# Interface mutations in a minibinder against a Marinobacterium virion structural protein

The target is a virion structural protein from Marinobacterium.

Target sequence: MATNSNFKLHTDAALTTEMTSIKDLAHNANLNDNPKDFIVYLGNKIDDPLDAGSITLLNETNPDVDPILFYAEDVAPGAGHSVNEITLALSAAALGTNNAGDPLPLGTRVRSGVSNAVAIHVRSINTVTELSISDEIEFWLSSTIETETAALP

Starting binder sequence: QERSEEEEELDEFLAELENRNPDDFTREDLLEIMEEFAERFGEKLELTFIRSSIDEADIFRALIRELRERR

This is the structural model for those sequences.
């Protein structure tokens, strides 16, 4: 077991370009240039349809019962940004109805393989009026375990 | 030709930055560059990087990309 998740965020649905910086966003603090919508793709391309090599994410605490949560976290509260700037959704339409700052349930299982990649729609609304450089907003998963997909019922 | 004066000033601003080594900047240096840009061109920029281990050279490259879009 590696210390890092084998599931990564990518810029593309084919999972060919892993994100080292999910999004470089420039905001003109003098104007309302919001929202900025984009998609990130959560997945692992290592096992496209092989049962023995395929892995599945499960919620750690109550696997197969509780959903896996994807969420924004503010690692520097009070530094100018907050998770309330970020709305997450599984579709573009749901960006208009989901609540900013809420975690996004991904279901009880997320499987490896390109065809199982999860498209996560993101809406960013930046209301900072000061000139700054920020890296305080991060994307996280709830605590998960990874198991070989073939070992599940 | 009237409109090219501001564009020419931006070209000169960018040319000076593009001659610099990206590895030479602290975060404070980058904020000073952004402050100078705001003073001369009227735009206060806020740069946000989500889920990144980002160093100052990467911030500088992102800033240059943003300024180039203003040409």
């Amino acid at each position: 077991m590696a210390t890092n998740s084998n599931f990564k965020l990518h810029t593309d649905a084919a999972l060919t370009t892993e994100m080292t910086s999910i999004k470089d966003l420039a905001h003109n603090a003098n104007l309302n240039d919001n929202p900025k919508d984009f998609i990130v793709y959560l997945g692992n391309k290592i096992d496209d349809p092989l049962d023995a090599g395929s892995i599945t994410l499960l919620n750690e605490t109550n696997p197969d019962v509780d959903p896996i949560l994807f969420y924004a976290e503010d690692v520097a509260p009070g530094a100018g940004h907050s998770v309330n700037e970020i709305t997450l959704a599984l579709s573009a339409a749901a960006l208009g109805t989901n609540n900013a700052g809420d975690p996004l349930p991904l279901g009880t299982r997320v499987r490896s393989g390109v065809s199982n990649a999860v498209a996560i729609h993101v809406r960013s609304i930046n209301t900072v009026t000061e000139l700054s450089i920020s890296d305080e907003i991060e994307f996280w998963l709830s605590s998960t375990i990874e198991t070989e997909t073939a070992a599940l019922p | 030709q009237e409109r090219s004066e501001e564009e020419e000033e931006l070209d000169e601003f960018l040319a000076e930055l593009e001659n610099r080594n990206p590895d030479d900047f602290t975060r404070e240096d980058l904020l000073e560059i952004m402050e100078e840009f705001a003073e001369r061109f009227g735009e206060k920029l806020e740069l946000t990087f989500i889920r990144s281990s980002i160093d100052e050279a990467d911030i500088f490259r992102a800033l240059i990309r943003e300024l180039r879009e203003r040409r």

All structures here, and all gains, losses and ties, are computed rather than measured.

## The binder strand and its flanking loops

The first variant changes K to F at position 44 and L to S at position 47. It ranks far lower than the starting design, which remains the template, the best design so far and the basis for the next variant. In the template, loop residue K44 lies against target A29 and N30, while strand residue L47 touches target A26 and pairs its backbone with target S132 and S134. The variant cannot be placed reliably on the target, and the effects of the two mutations cannot be separated.

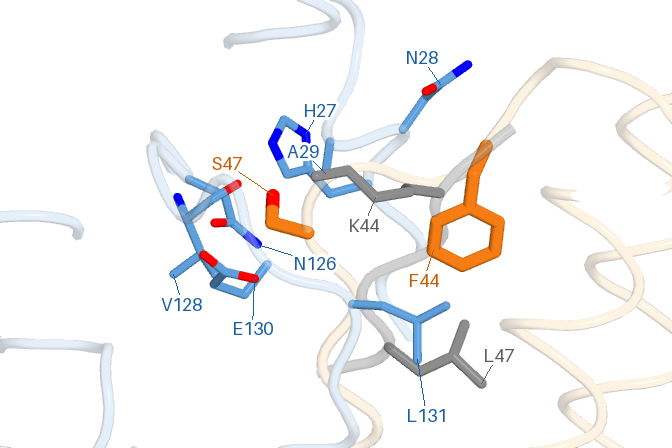
K to F at position 44 and L to S at position 47, overlaid on the template's pose near target N28, A29 and L131, with old side chains gray, new ones orange and target residues blue. In every panel, a dashed line is a polar contact in that particular model; the discussion ignores those that don't recur across predictions.

Changing L to V at position 45 weakens predicted binding. L45 hydrogen-bonds to target S132 through its backbone, which valine could also do, yet the variant's binding position is uncertain. The shorter side chain may support the strand less well, and leucine stays.

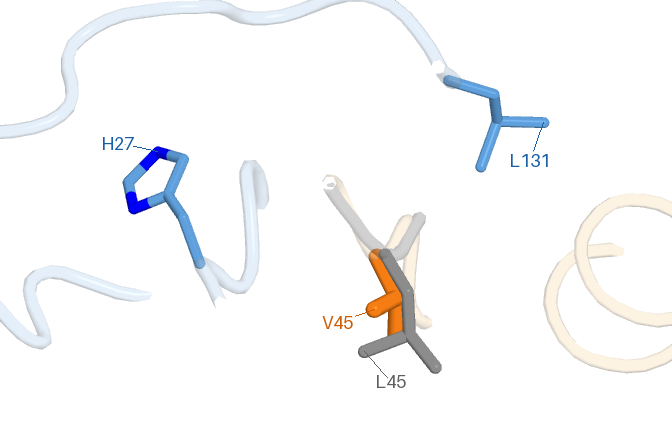
L to V at position 45, with target H27 and L131.

A variant with L to E at position 31 and E to V at position 46 ranks level with the template and is not kept. In the second helix, L31 rests on target S132 and I133, whereas E31 only grazes target L131 and I133. On the strand, V46 gives up glutamate's hydrogen bonds to target H81, N126 and S132 but sits against target N126 and V128. The mutations could each be neutral, or their effects could cancel.

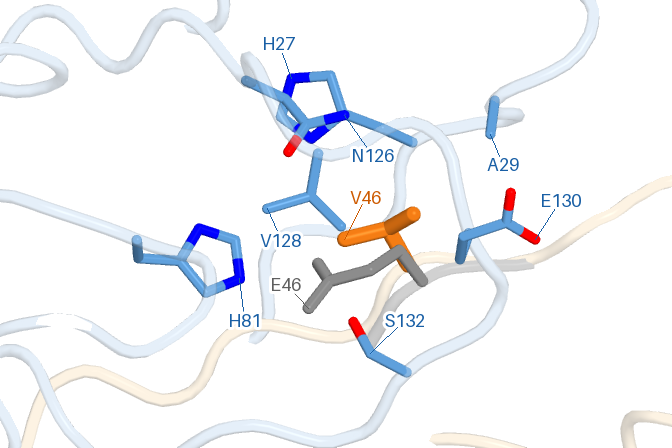
E to V at position 46, with target H81, N126, V128 and S132.

With I to F at position 50 and R to G at position 51, predicted binding is far stronger, and both mutations enter the template. Just past the strand, I50 contacts target I137 and F139. F50 keeps these partners and also reaches target L25, F38 and I86. G51 loses arginine's contact with target I22 and its backbone bond to target I137. Fuller filling of a hydrophobic pocket by the aromatic ring is a plausible cause, although neither mutation is tested alone.

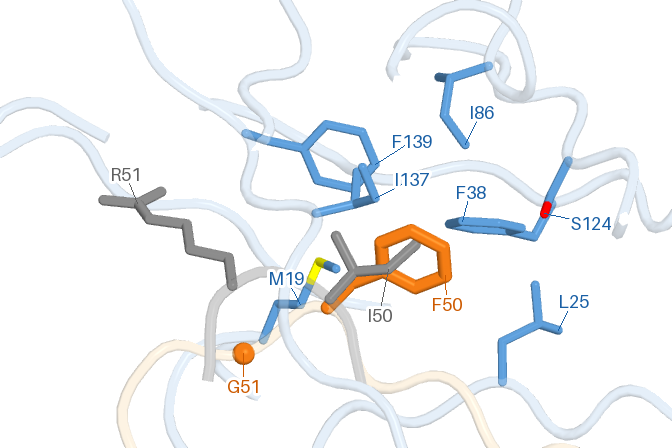
I to F at position 50 and R to G at position 51, with target L25, F38, I86, I137 and F139.

The next variant carries E to V at position 46 alone. It comes out ahead in the prediction and becomes the template. Valine preserves the backbone pairing with target H27 and lies against target N126 and V128, while glutamate's hydrogen bonds to target H81 and S132 disappear. Binder K44 gains a backbone hydrogen bond to target N28, though binder R27 loses its salt bridge to target D135. Valine favors strands and may avoid the cost of partly burying a charge. The result suggests that E31 offset a benefit earlier, but the templates differ.

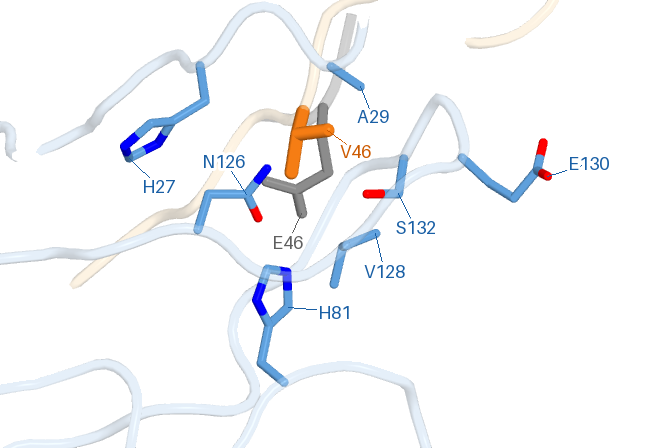
E to V at position 46, with target H27, N126 and V128.

Mutating L to M at position 47 leaves predicted binding about the same, so leucine is retained. Methionine loses the contact with target A26 but keeps the backbone bonds to target S132 and S134, which suggests that strand pairing matters more here than that contact.

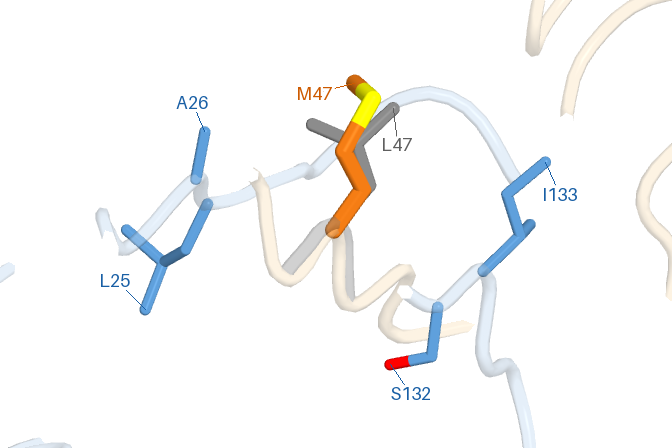
L to M at position 47, with target A26, S132 and I133.

The variant with F to H at position 49 ranks far lower and is discarded. At the end of the strand, F49 lies against target I22, D24 and I133. Histidine keeps the backbone bond to target S134 and adds a hydrogen bond to target D24, but no longer meets either isoleucine. The new polar bond apparently cannot make up for the lost hydrophobic contact.

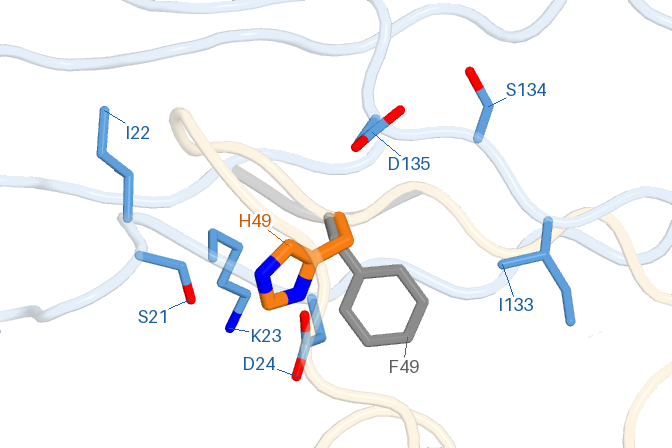
F to H at position 49, with target I22, D24 and I133.

## The helices, loops and strand edge

Changing R to Y at position 65, in the third helix, makes little difference to the ranking, and arginine stays. R65 forms a salt bridge with target D24, while tyrosine finds no lasting partner on the target. The bridge may be dispensable, or a new one between binder K44 and target E130 may compensate.

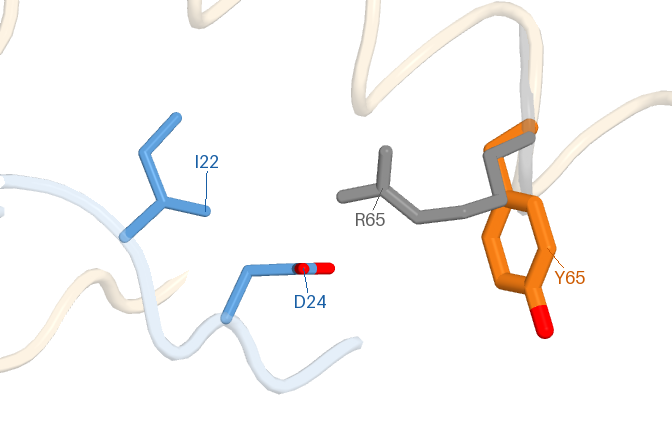
R to Y at position 65, with target I22 and D24.

With L to F at position 45, the variant comes out behind in the prediction and is dropped. The backbone bond to target S132 persists, while binder E43 loses contact with target N28. The bulky ring may disturb the preceding loop, but the contacts offer no firm explanation.

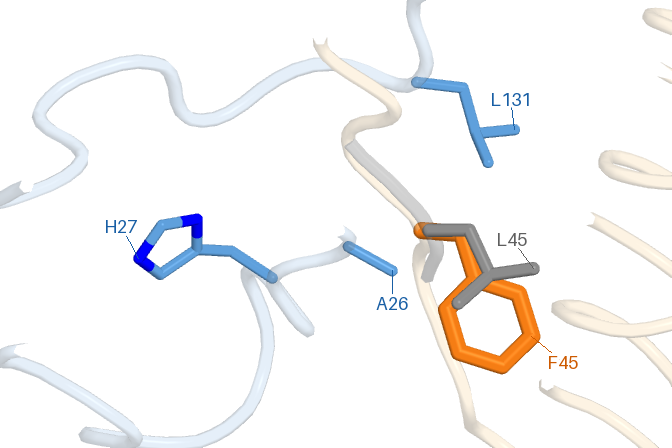
L to F at position 45, with target A26, H27 and L131.

Together, S to G at position 52 and S to P at position 53 strengthen predicted binding, and both are carried forward. The serines, in the loop after the strand, have little to do with the target, and their replacements only brush target S21, D135 and E138. Neighboring binder I54, however, gains a backbone hydrogen bond to target D135. Flexible glycine beside rigid proline may shape a turn that presents this backbone to the target.

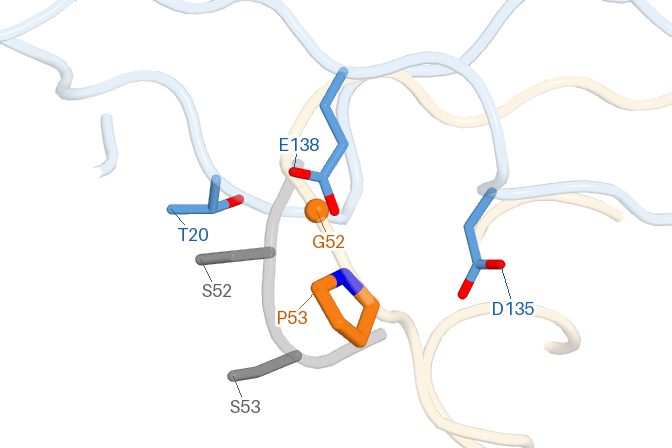
S to G at position 52 and S to P at position 53, with target T20, D135 and E138.

A variant combining E to V at position 35 with K to Q at position 44 roughly ties with the template and is not adopted. Either residue at helix position 35 leans on target L131. Q44 retains the backbone bonds to target N28 and A29, loses contact with target E130, and adds hydrogen bonds to target N30 and L131. These added bonds bring no evident net benefit.

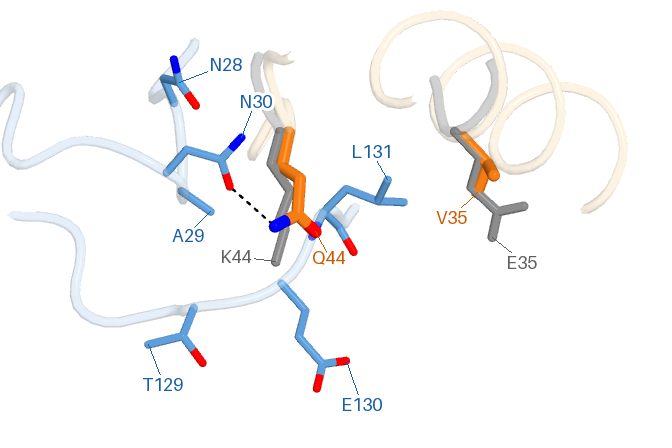
K to Q at position 44 and E to V at position 35, with target N28, A29, N30 and L131.

Pairing L to I at position 45 with D to N at position 58 leaves the rank essentially unchanged, and the template stands. I45 keeps the backbone bond to target S132, and N58, in the third helix, touches target I22 as aspartate does. Isoleucine branches like valine but matches leucine in size, so valine's earlier loss may reflect size more than branching.

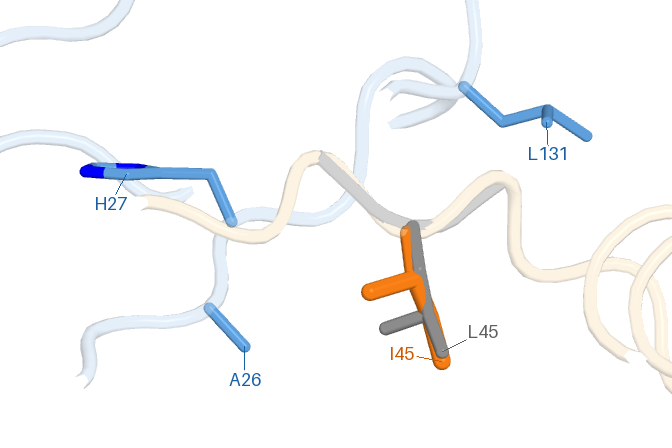
L to I at position 45, with target A26, H27 and L131.

With V to L at position 46 and I to N at position 59, predicted binding is much weaker, and neither is kept. In the template, V46 fits against target N126 and V128, and I59 in the third helix meets target I133. The variant has no dependable bound arrangement. Leucine may fit poorly, or polar asparagine may disrupt the hydrophobic cluster around target I133.

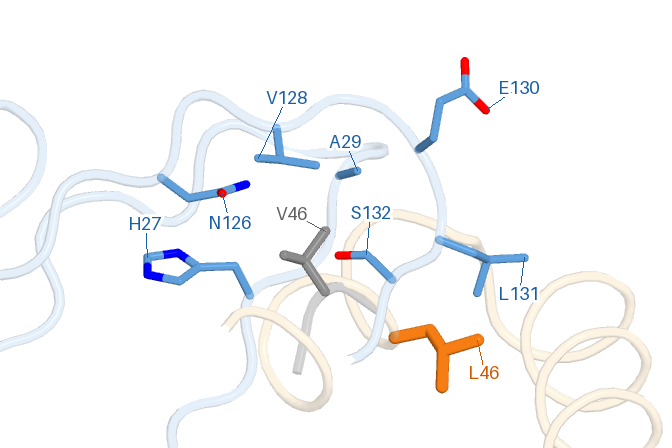
V to L at position 46, overlaid on the template's pose near target H27, N126 and V128.

Changing F to K at position 49 and P to S at position 53 puts the variant far behind in the prediction, so it is set aside. F49 contacts target I22, D24, I133 and D135, whereas the lysine side chain reaches only target S21, with the backbone bond to target S134 intact. Position 53 stays at the fringe of the interface. The loss echoes the histidine result and fits a need for a hydrophobic residue at 49, although removing the proline may contribute.

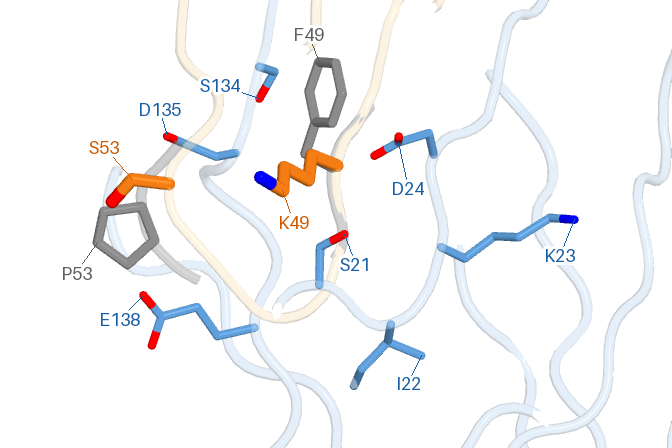
F to K at position 49 and P to S at position 53, with target S21, I22, D24 and D135.

## The strand's entry and the supporting helices

Mutating E to P at position 43 has no clear effect on predicted binding, and glutamate remains. In the loop before the strand, E43 rests against target N28, while proline only skims target N28 and N30. This contact appears to contribute little.

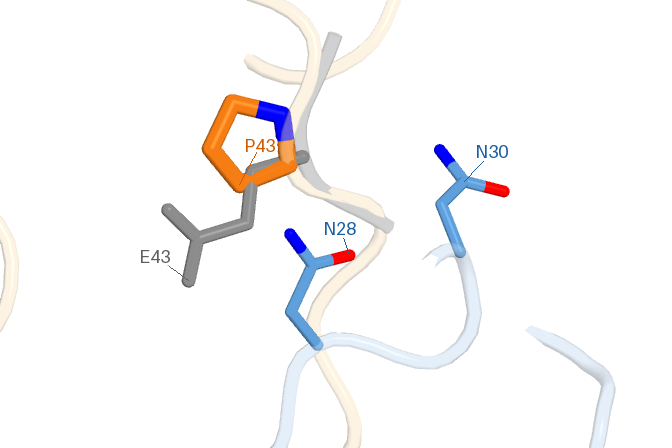
E to P at position 43, with target N28 and N30.

The variant with M to F at position 34 and E to R at position 43 ranks much lower and is not retained. In the second helix, F34 keeps methionine's contact with target I133 and adds target L131, but binder R27 and L31 lose their respective contacts with target I133 and S132. R43 scarcely reaches target N28. Since proline loosens that same contact without penalty, the ring may be displacing the helix, though arginine's opposite charge could also matter.

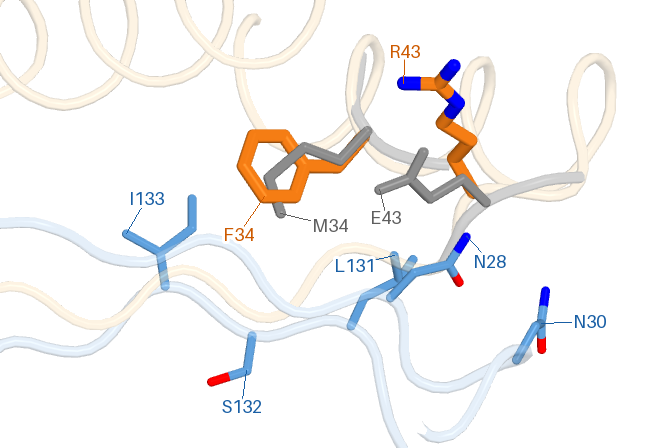
M to F at position 34 and E to R at position 43, with target N28, L131, S132 and I133.

Combining L to R at position 45 with D to M at position 58 gives far weaker predicted binding, leaving the template as it is. R45 still pairs with the backbone of target S132, while M58 loses aspartate's contact with target I22. A long, charged residue at 45 may be unsuitable, given that position's sensitivity, but either mutation could be responsible.

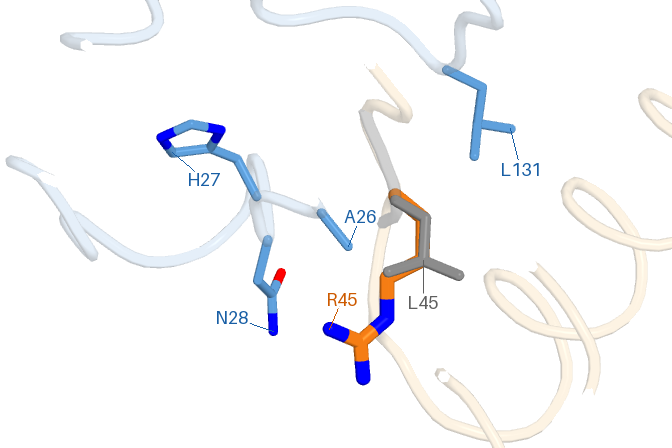
L to R at position 45, with target A26, H27, N28 and L131.

## The whole interface

The best design carries E to V at position 46, I to F at position 50, R to G at position 51, S to G at position 52 and S to P at position 53. It ranks far higher than the start, and its interface is predicted with confidence.

Final binder sequence: QERSEEEEELDEFLAELENRNPDDFTREDLLEIMEEFAERFGEKLVLTFFGGPIDEADIFRALIRELRERR

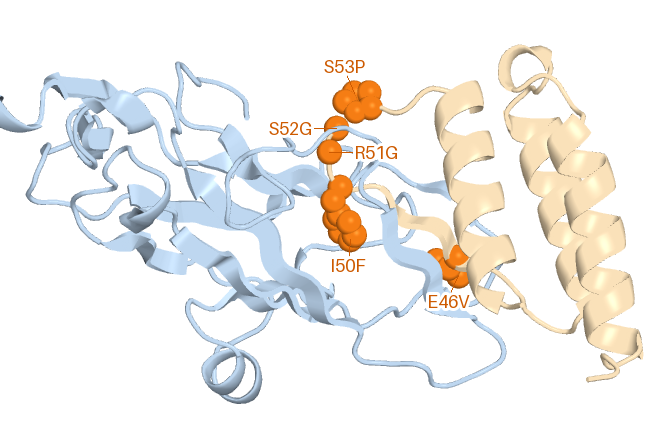
The final complex, with the target pale blue, the binder pale orange and side chains that differ from the start as orange spheres.

The predictions favor a binder strand, positions 45 to 49, whose backbone pairs with target L25 and H27 on one side and target S132 and S134 on the other. Along it they favor leucine or isoleucine at 45, valine over glutamate at 46, leucine or methionine at 47, and phenylalanine at 49 against target I22 and I133. Beyond it, they favor F50 in the hydrophobic pocket formed by target L25, F38, I86, I137 and F139, accompanied by G51, G52 and P53, with the binder's I54 backbone bonding to target D135. Nonpolar binder residues L31, M34 and I59 cover target I133.

Binder positions 35, 43, 44, 58 and 65 each tolerate at least one substitution without gaining from it. The predictions disfavor polar or charged residues at 49 and smaller or bulkier ones at 45. Serine at 47, leucine at 46, asparagine at 59, methionine at 58, phenylalanine at 34 or 44, and arginine at 43 or 45 also warrant caution, although each appears only within a pair that ranks far lower.